The target was a DUF177 domain-containing protein from Clostridium.

Target sequence: MKLNVSDLLSEEVVTKDINVTVEEKGFYDGSEYIKLLEPLKFSGTLSKEGDILLLEGRINTLLELTCSRCLGKFSYAVNVAITEKFTNNNKENKDDEAIFIDSNIIDITEIIENNIILILPIKRLCSENCKGLCQQCGTNLNNSKCQCKSDDIDPRLAKLKDMFFTD

Starting minibinder sequence: NKRGRQLEMLQVIKVLSKIVVDLRMAGMSKKDAEGLVDEIGSYMTKNNRRLFRLNVRYDMEVAEAAAQ

Here is the predicted structure of the unmutated complex.
């Protein structure tokens, strides 16, 4: 979803309420697809102060992520405040946090997605105490018990045991 | 495409920010960490450099709060 900010740049208005709901199914974060369980919502304001457009508000959504340890799917709630600054004045760089724009269009969907991507932990775990996968069969140990029959000995060592200890 | 490359850069920024913060928490001086951020940022466009700098500041604040 793209916002036209010509009215703010021309100072016909000095502030606007921004309430956006993006109904996409998911998005790529640059490495994997993130599924949305709820639409991306942003509620806040866009205002002009001098040469700066200021976007302030809160992102709300529910993501489906894949656990790095057990590969199980889990839901992850996002409720985060963001502040973004934009300027069309490249020469007077008084604010190192302002992003230069060369048009009167701001892509609010990309801003929301970018903030989510940056905020998400690099290691995504379903819980701090995730049990992970069985190293033998790959069973997700958080949901069920492993059905592996050899509880006591690594199968590679079982052959060695047979060679030396079958008297 | 343009969005795909932008997303790749966001992932790079995320990893580089964590590396800088981890080095700072492991004992790298504030001056050396700022120099590292400037050096890495010099290979980026102006907007990506600003985003990188902002993300390092955010991650540093989180890490410092967690250490208290």
């Amino acid at each position: 979803m793209k916002l036209n900010v010509s009215d703010l740049l021309s100072e016909e208005v000095v502030t606007k309420d921004i309430n956006v709901t993006v109904e996409e199914k998911g998005f790529y974060d640059g490495s994997e697809y993130i599924k949305l369980l709820e639409p991306l919502k942003f509620s806040g304001t866009l205002s002009k102060e001098g040469d700066i457009l200021l976007l302030e508000g809160r992102i709300n959504t529910l993501l489906e992520l894949t656990c790095s340890r057990c590969l199980g799917k889990f839901s992850y709630a996002v409720n985060v405040a963001i502040t973004e600054k934009f300027t069309n004045n490249n020469k007077e760089n008084k604010d190192d946090e302002a992003i230069f724009i060369d048009s009167n269009i701001i892509d609010i969907t990309e801003i929301i997605e970018n903030n989510i991507i940056l905020i998400l932990p690099i290691k995504r775990l379903c819980s701090e105490n995730c049990k992970g996968l069985c190293q033998q069969c790959g069973t997700n140990l958080n949901n069920s018990k492993c059905q592996c029959k050899s509880d006591d000995i690594d199968p590679r060592l079982a052959k060695l045991k047979d060679m030396f200890f079958t008297d | 495409n343009k969005r795909g490359r932008q997303l790749e850069m966001l992932q790079v920024i995320k990893v580089l920010s964590k590396i800088v913060v981890d080095l700072r928490m492991a004992g790298m001086s504030k001056k050396d960490a700022e120099g590292l951020v400037d050096e890495i940022g010099s290979y980026m466009t102006k907007n990506n450099r600003r985003l990188f700098r902002l993300n390092v500041r955010y991650d540093m604040e989180v890490a410092e709060a967690a250490a208290q």

All structures and binding outcomes described here were predicted computationally, not measured.

The first design made the change R3→H in the binder's helix 1, and it was expected to reduce affinity relative to the starting baseline. R3 had formed salt bridges with target E110 and E113 and a hydrogen bond to N114. With histidine, the binder could not be placed reliably, perhaps because a short, mostly neutral ring cannot satisfy that acidic patch.

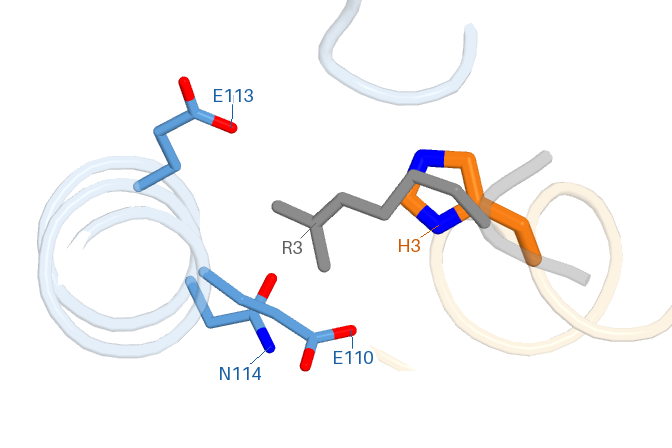
R3→H is shown with the old side chain in gray, the new one in orange and target E110, E113 and N114 in blue. Only one of the repeated predictions is pictured each time, with dashes for its possible hydrogen bonds; the text counts only contacts that most of the models share.

In helix 3, L51→Y left predicted affinity about the same and was not kept. Leucine had rested against target L118, whereas tyrosine also reached I99 and hydrogen-bonded to N114. Meanwhile, binder R50, R53 and L54 lost contacts with target D96 or E97, which may have cancelled the gain.

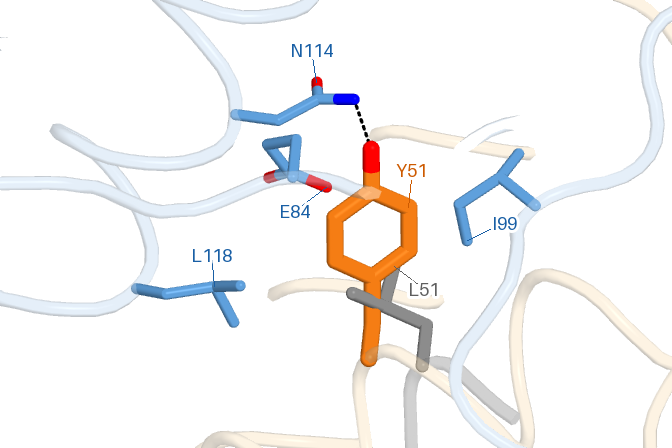
L51→Y is shown with target E84, I99, N114 and L118.

R3→K was expected to hurt. Lysine preserved the positive charge, yet no dependable binding pose emerged. Charge alone therefore seemed insufficient: arginine's broad guanidinium group may be needed to engage target E110, E113 and N114 together.

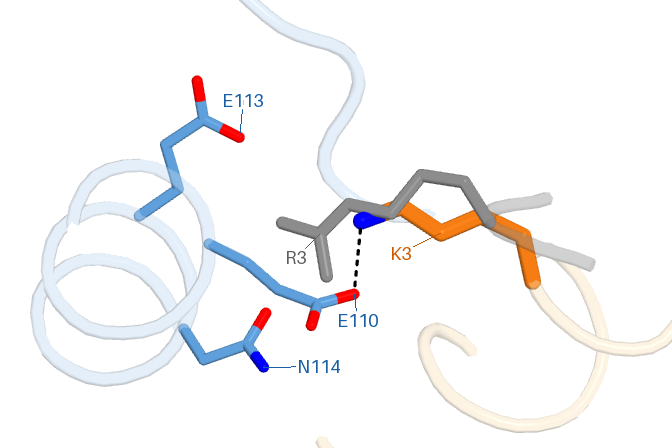
R3→K is shown with target E110, E113 and N114.

With Q6→K in helix 1, the modelled interface deteriorated. Both side chains only grazed target E110 and N114, so the contacts did not explain the loss.

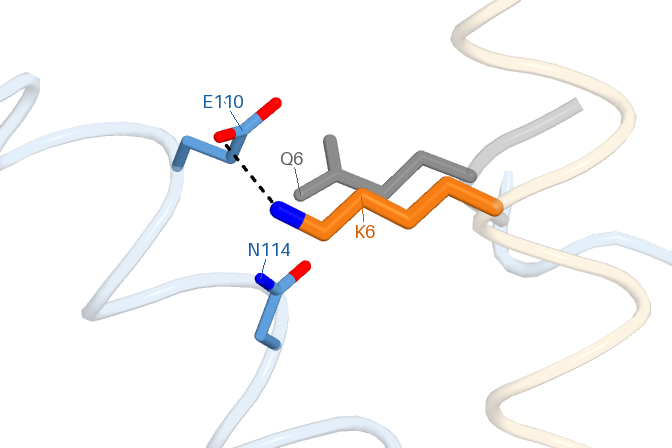
Q6→K is shown near target E110 and N114.

N47→M, in helix 3, was expected to reduce affinity sharply. Asparagine had lain against target I99 and F100 and hydrogen-bonded to the F100 backbone, while the methionine design had no reliable pose. The longer, nonpolar side chain could not make that bond and may also have fitted poorly against the loop.

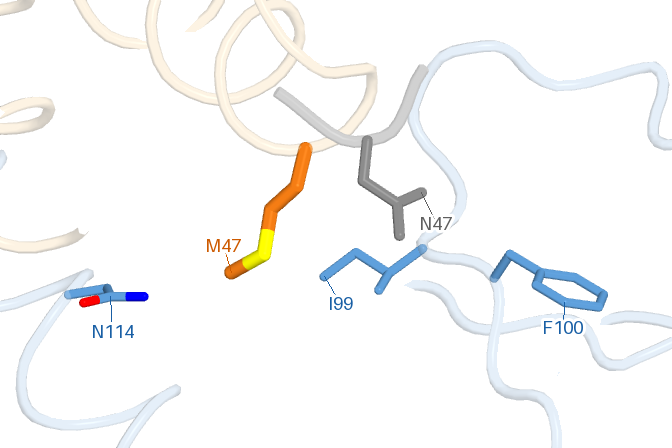
N47→M is shown with target I99, F100 and N114.

The modelled interface deteriorated greatly with R3→N. The binder's placement was again uncertain. Asparagine has neither arginine's reach nor its charge, so it probably could not replace the salt bridges to target E110 and E113. The starting sequence remained the baseline.

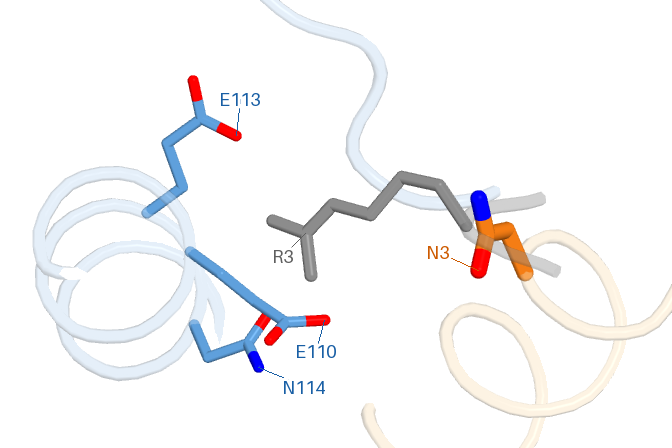
R3→N is shown with target E110, E113 and N114.

L54→K, in helix 3, was expected to enhance affinity and became the baseline. Leucine had leaned on target E97, a nonpolar group against an acid. Lysine instead formed a salt bridge with E84 and a hydrogen bond to the T83 backbone on a target strand, likely a better match for these polar surroundings. Binder N47 lost its contact with target I99 and its bond to F100, suggesting that loss of this bond alone did not explain the N47→M result.

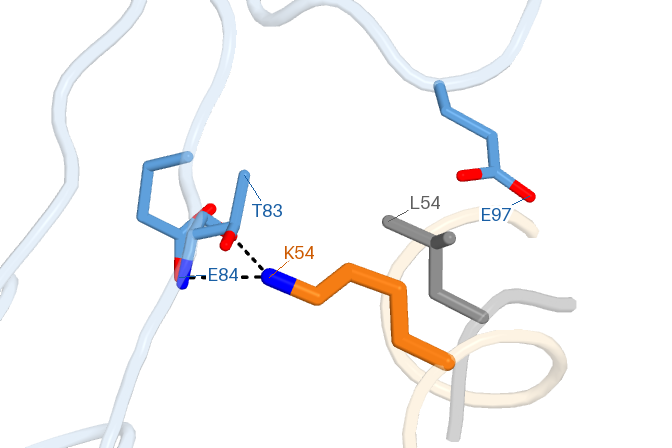
L54→K is shown with target T83, E84 and E97.

On this baseline, Q6→E made no appreciable difference to predicted binding and was not kept. Glutamine had no persistent target contact, and glutamate merely placed a negative charge near target E110, with no evident penalty.

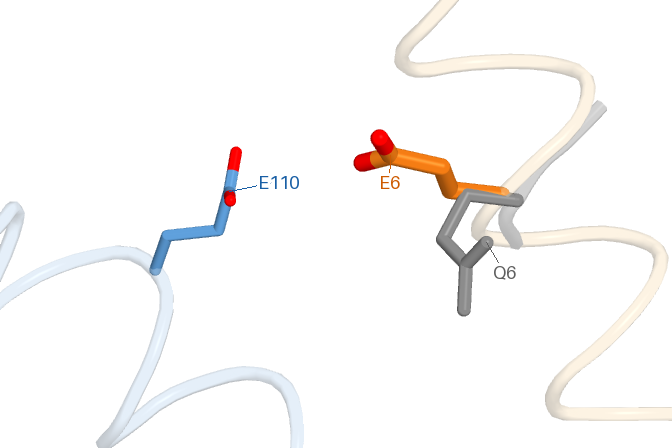
Q6→E is shown near target E110.

D59→N, in helix 3, was expected to help and was carried forward with K54. Neither side chain made steady contact with the target, but binder N55 gained a hydrogen bond to the backbone of target L118. The benefit may have been indirect, through a small shift of the helix or less negative charge near an acidic target.

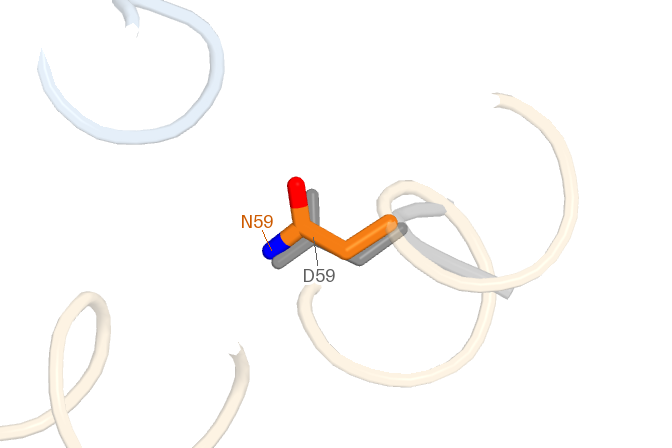
D59→N is shown with no target residue close enough to draw.

The next design, K54→Y, was expected to reduce affinity. Tyrosine only brushed target A81 and T83, giving up lysine's salt bridge to E84 and its backbone hydrogen bond. Together with the earlier leucine, this suggested that the position benefited from a flexible, positive side chain more than from bulk.

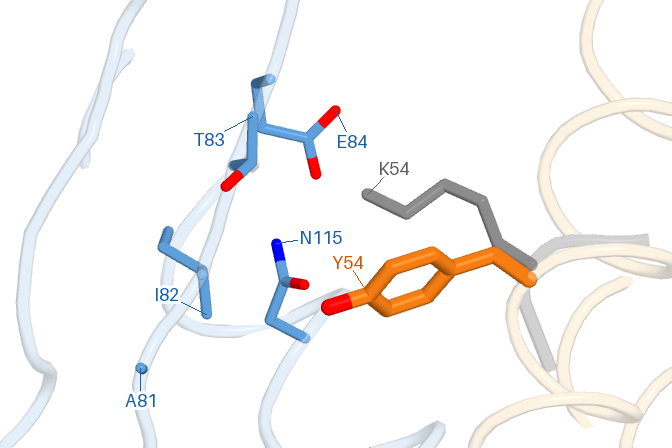
K54→Y is shown with target A81, I82, T83, E84 and N115.

With R3→Y, the modelled interface deteriorated. Tyrosine held no lasting contact where arginine had engaged target E110, E113 and N114. A large ring with a hydroxyl was apparently no substitute for the guanidinium group.

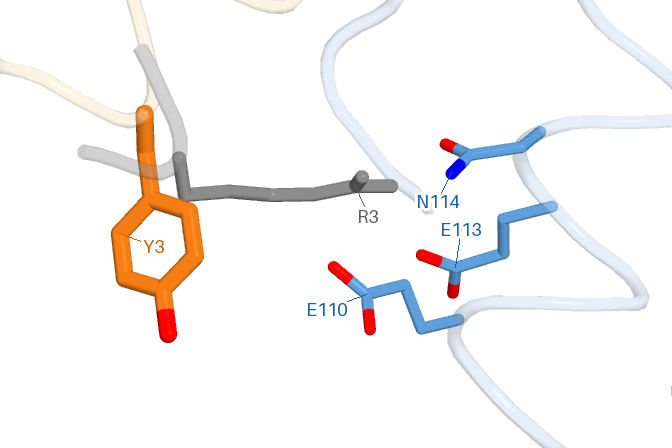
R3→Y is shown with target E110, E113 and N114.

Q6→E came up again, now alongside K54 and N59, and predicted affinity was essentially unchanged. As before, glutamate sat near the like-charged target E110, where glutamine had no steady partner. The baseline kept Q6.

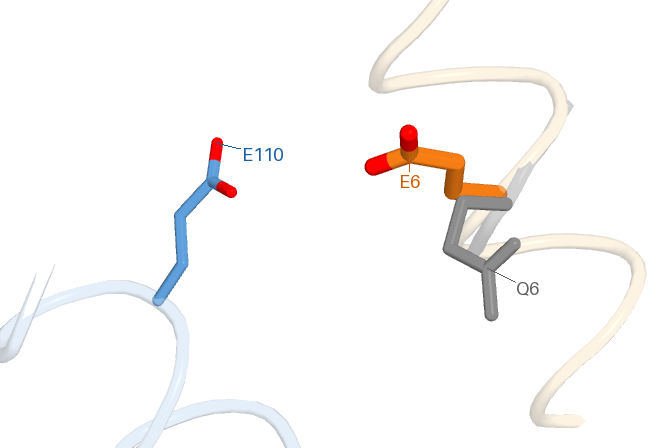
Q6→E is shown beside target E110.

In helix 3, N55→M was expected to hurt. Methionine still lay against target L118 but could not reproduce asparagine's hydrogen bond to its backbone. The polar amide thus appeared to matter even beside a hydrophobic target residue.

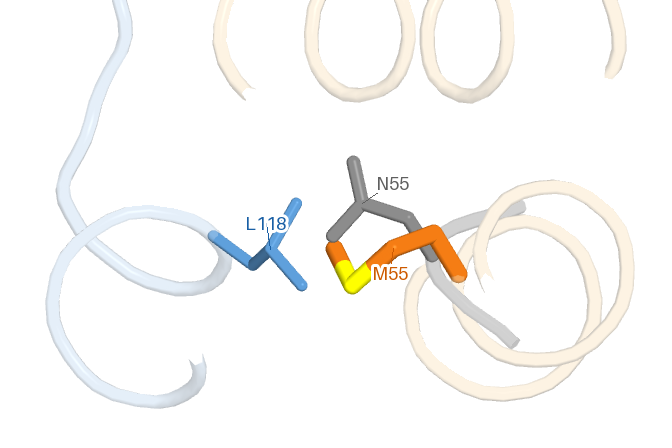
N55→M is shown with target L118.

With M9→F in helix 1, the modelled interface improved, and this design became the baseline. Neither residue touched the target consistently. Elsewhere, binder E8 gained contact with target G30, while binder L7 and I13 lost their packing against target D29 and L118, respectively. Helix 1 may have settled differently, but these contacts gave no clear reason for the gain.

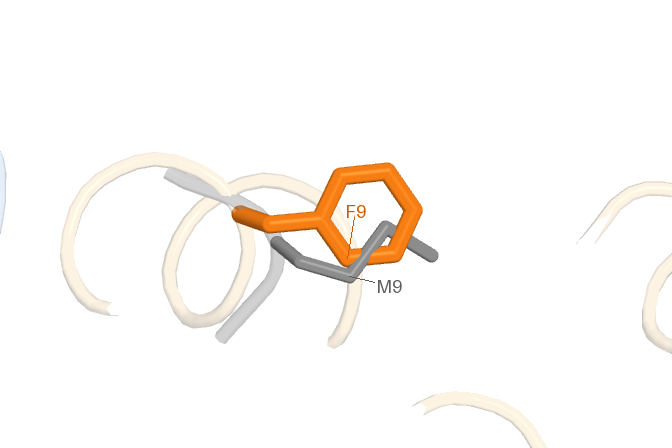
M9→F is shown with no target residue near enough to draw.

Y58→G, in helix 3, was expected to reduce affinity. Tyrosine had packed against target I119, and glycine lost that contact, while binder N55 lost its bond to the target L118 backbone. New contacts from binder K46 to target N90 and from binder R50 to target A98 evidently did not compensate. Glycine may also have loosened the helix.

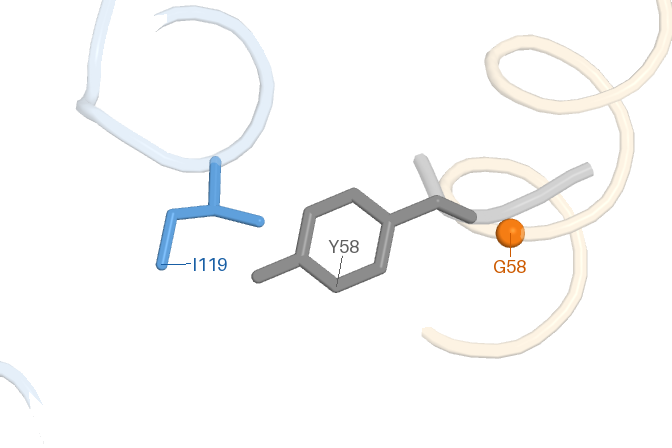
Y58→G is shown with target I119.

At the same position, Y58→M was expected to hurt. Methionine scarcely reached target I119, and the hydrogen bond from binder N55 disappeared again. Since methionine suits helices well, the missing ring was a likelier common cause of both losses than helix flexibility.

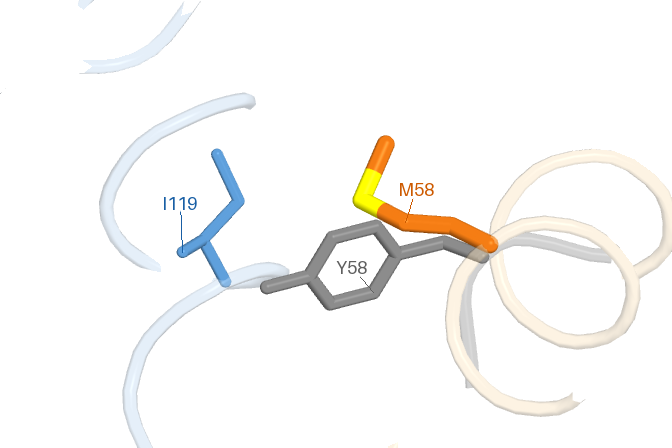
Y58→M is shown with target I119.

The modelled interface deteriorated with I13→V in helix 1, so the baseline stood. Isoleucine and the smaller valine both made only marginal contact with target L118, leaving the result unexplained by the contacts.

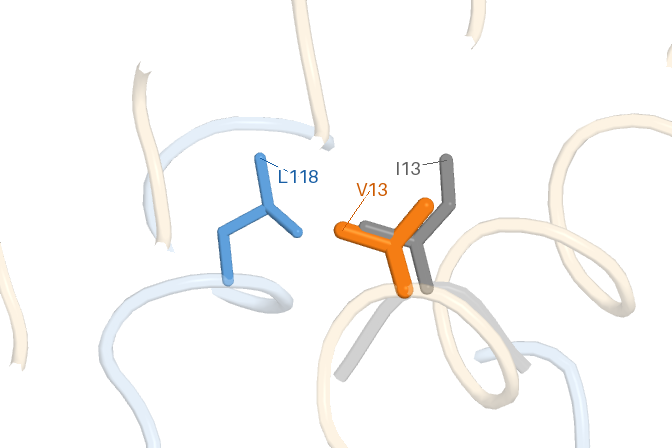
I13→V is shown with target L118.

The best design combined M9→F, L54→K and D59→N. It had a confidently modelled interface and was expected to bind far better than the starting design.

Final sequence: NKRGRQLEFLQVIKVLSKIVVDLRMAGMSKKDAEGLVDEIGSYMTKNNRRLFRKNVRYNMEVAEAAAQ

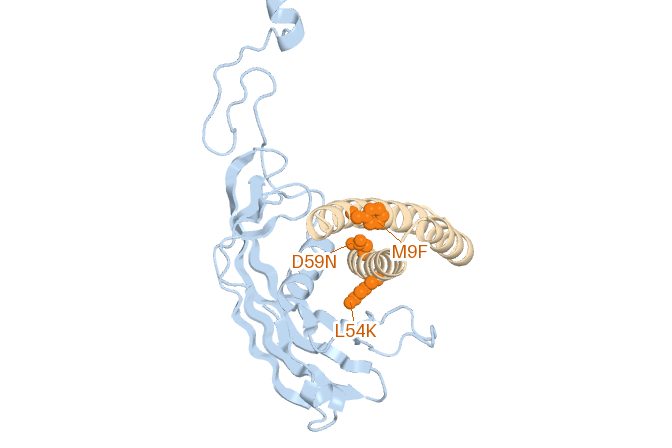
The final complex is shown with the target in pale blue, the binder in pale orange and the side chains changed by M9→F, L54→K and D59→N as orange spheres.

Against this target, the predictions favored positive side chains at the acidic patches, arranged around hydrophobic packing on target I117, L118 and I119. In binder helix 1, that meant arginine at position 3 for target E110, E113 and N114, since histidine, lysine, asparagine and tyrosine all fell short. Binder L7 lay against target Y28 and binder L10 against target I117 and L118, while binder Q11 and K14 hydrogen-bonded to the target backbone. Those positions were never varied, so their importance rested on the modelled contacts alone.

In helix 3, the predictions favored lysine at 54 for target T83 and E84, asparagine at 55 for the target L118 backbone, and tyrosine at 58 for target I119. Binder R50 and R57, also never varied, formed salt bridges with target E84 and E97, respectively. Away from direct contact, binder F9 and N59 were preferred to the starting residues.

The predictions argued against replacing binder R3, exchanging N47 or N55 for methionine, putting tyrosine at 54 or removing the ring at 58. They also disfavored lysine at 6 and valine at 13, so even positions that hardly met the target could not be assumed free to change.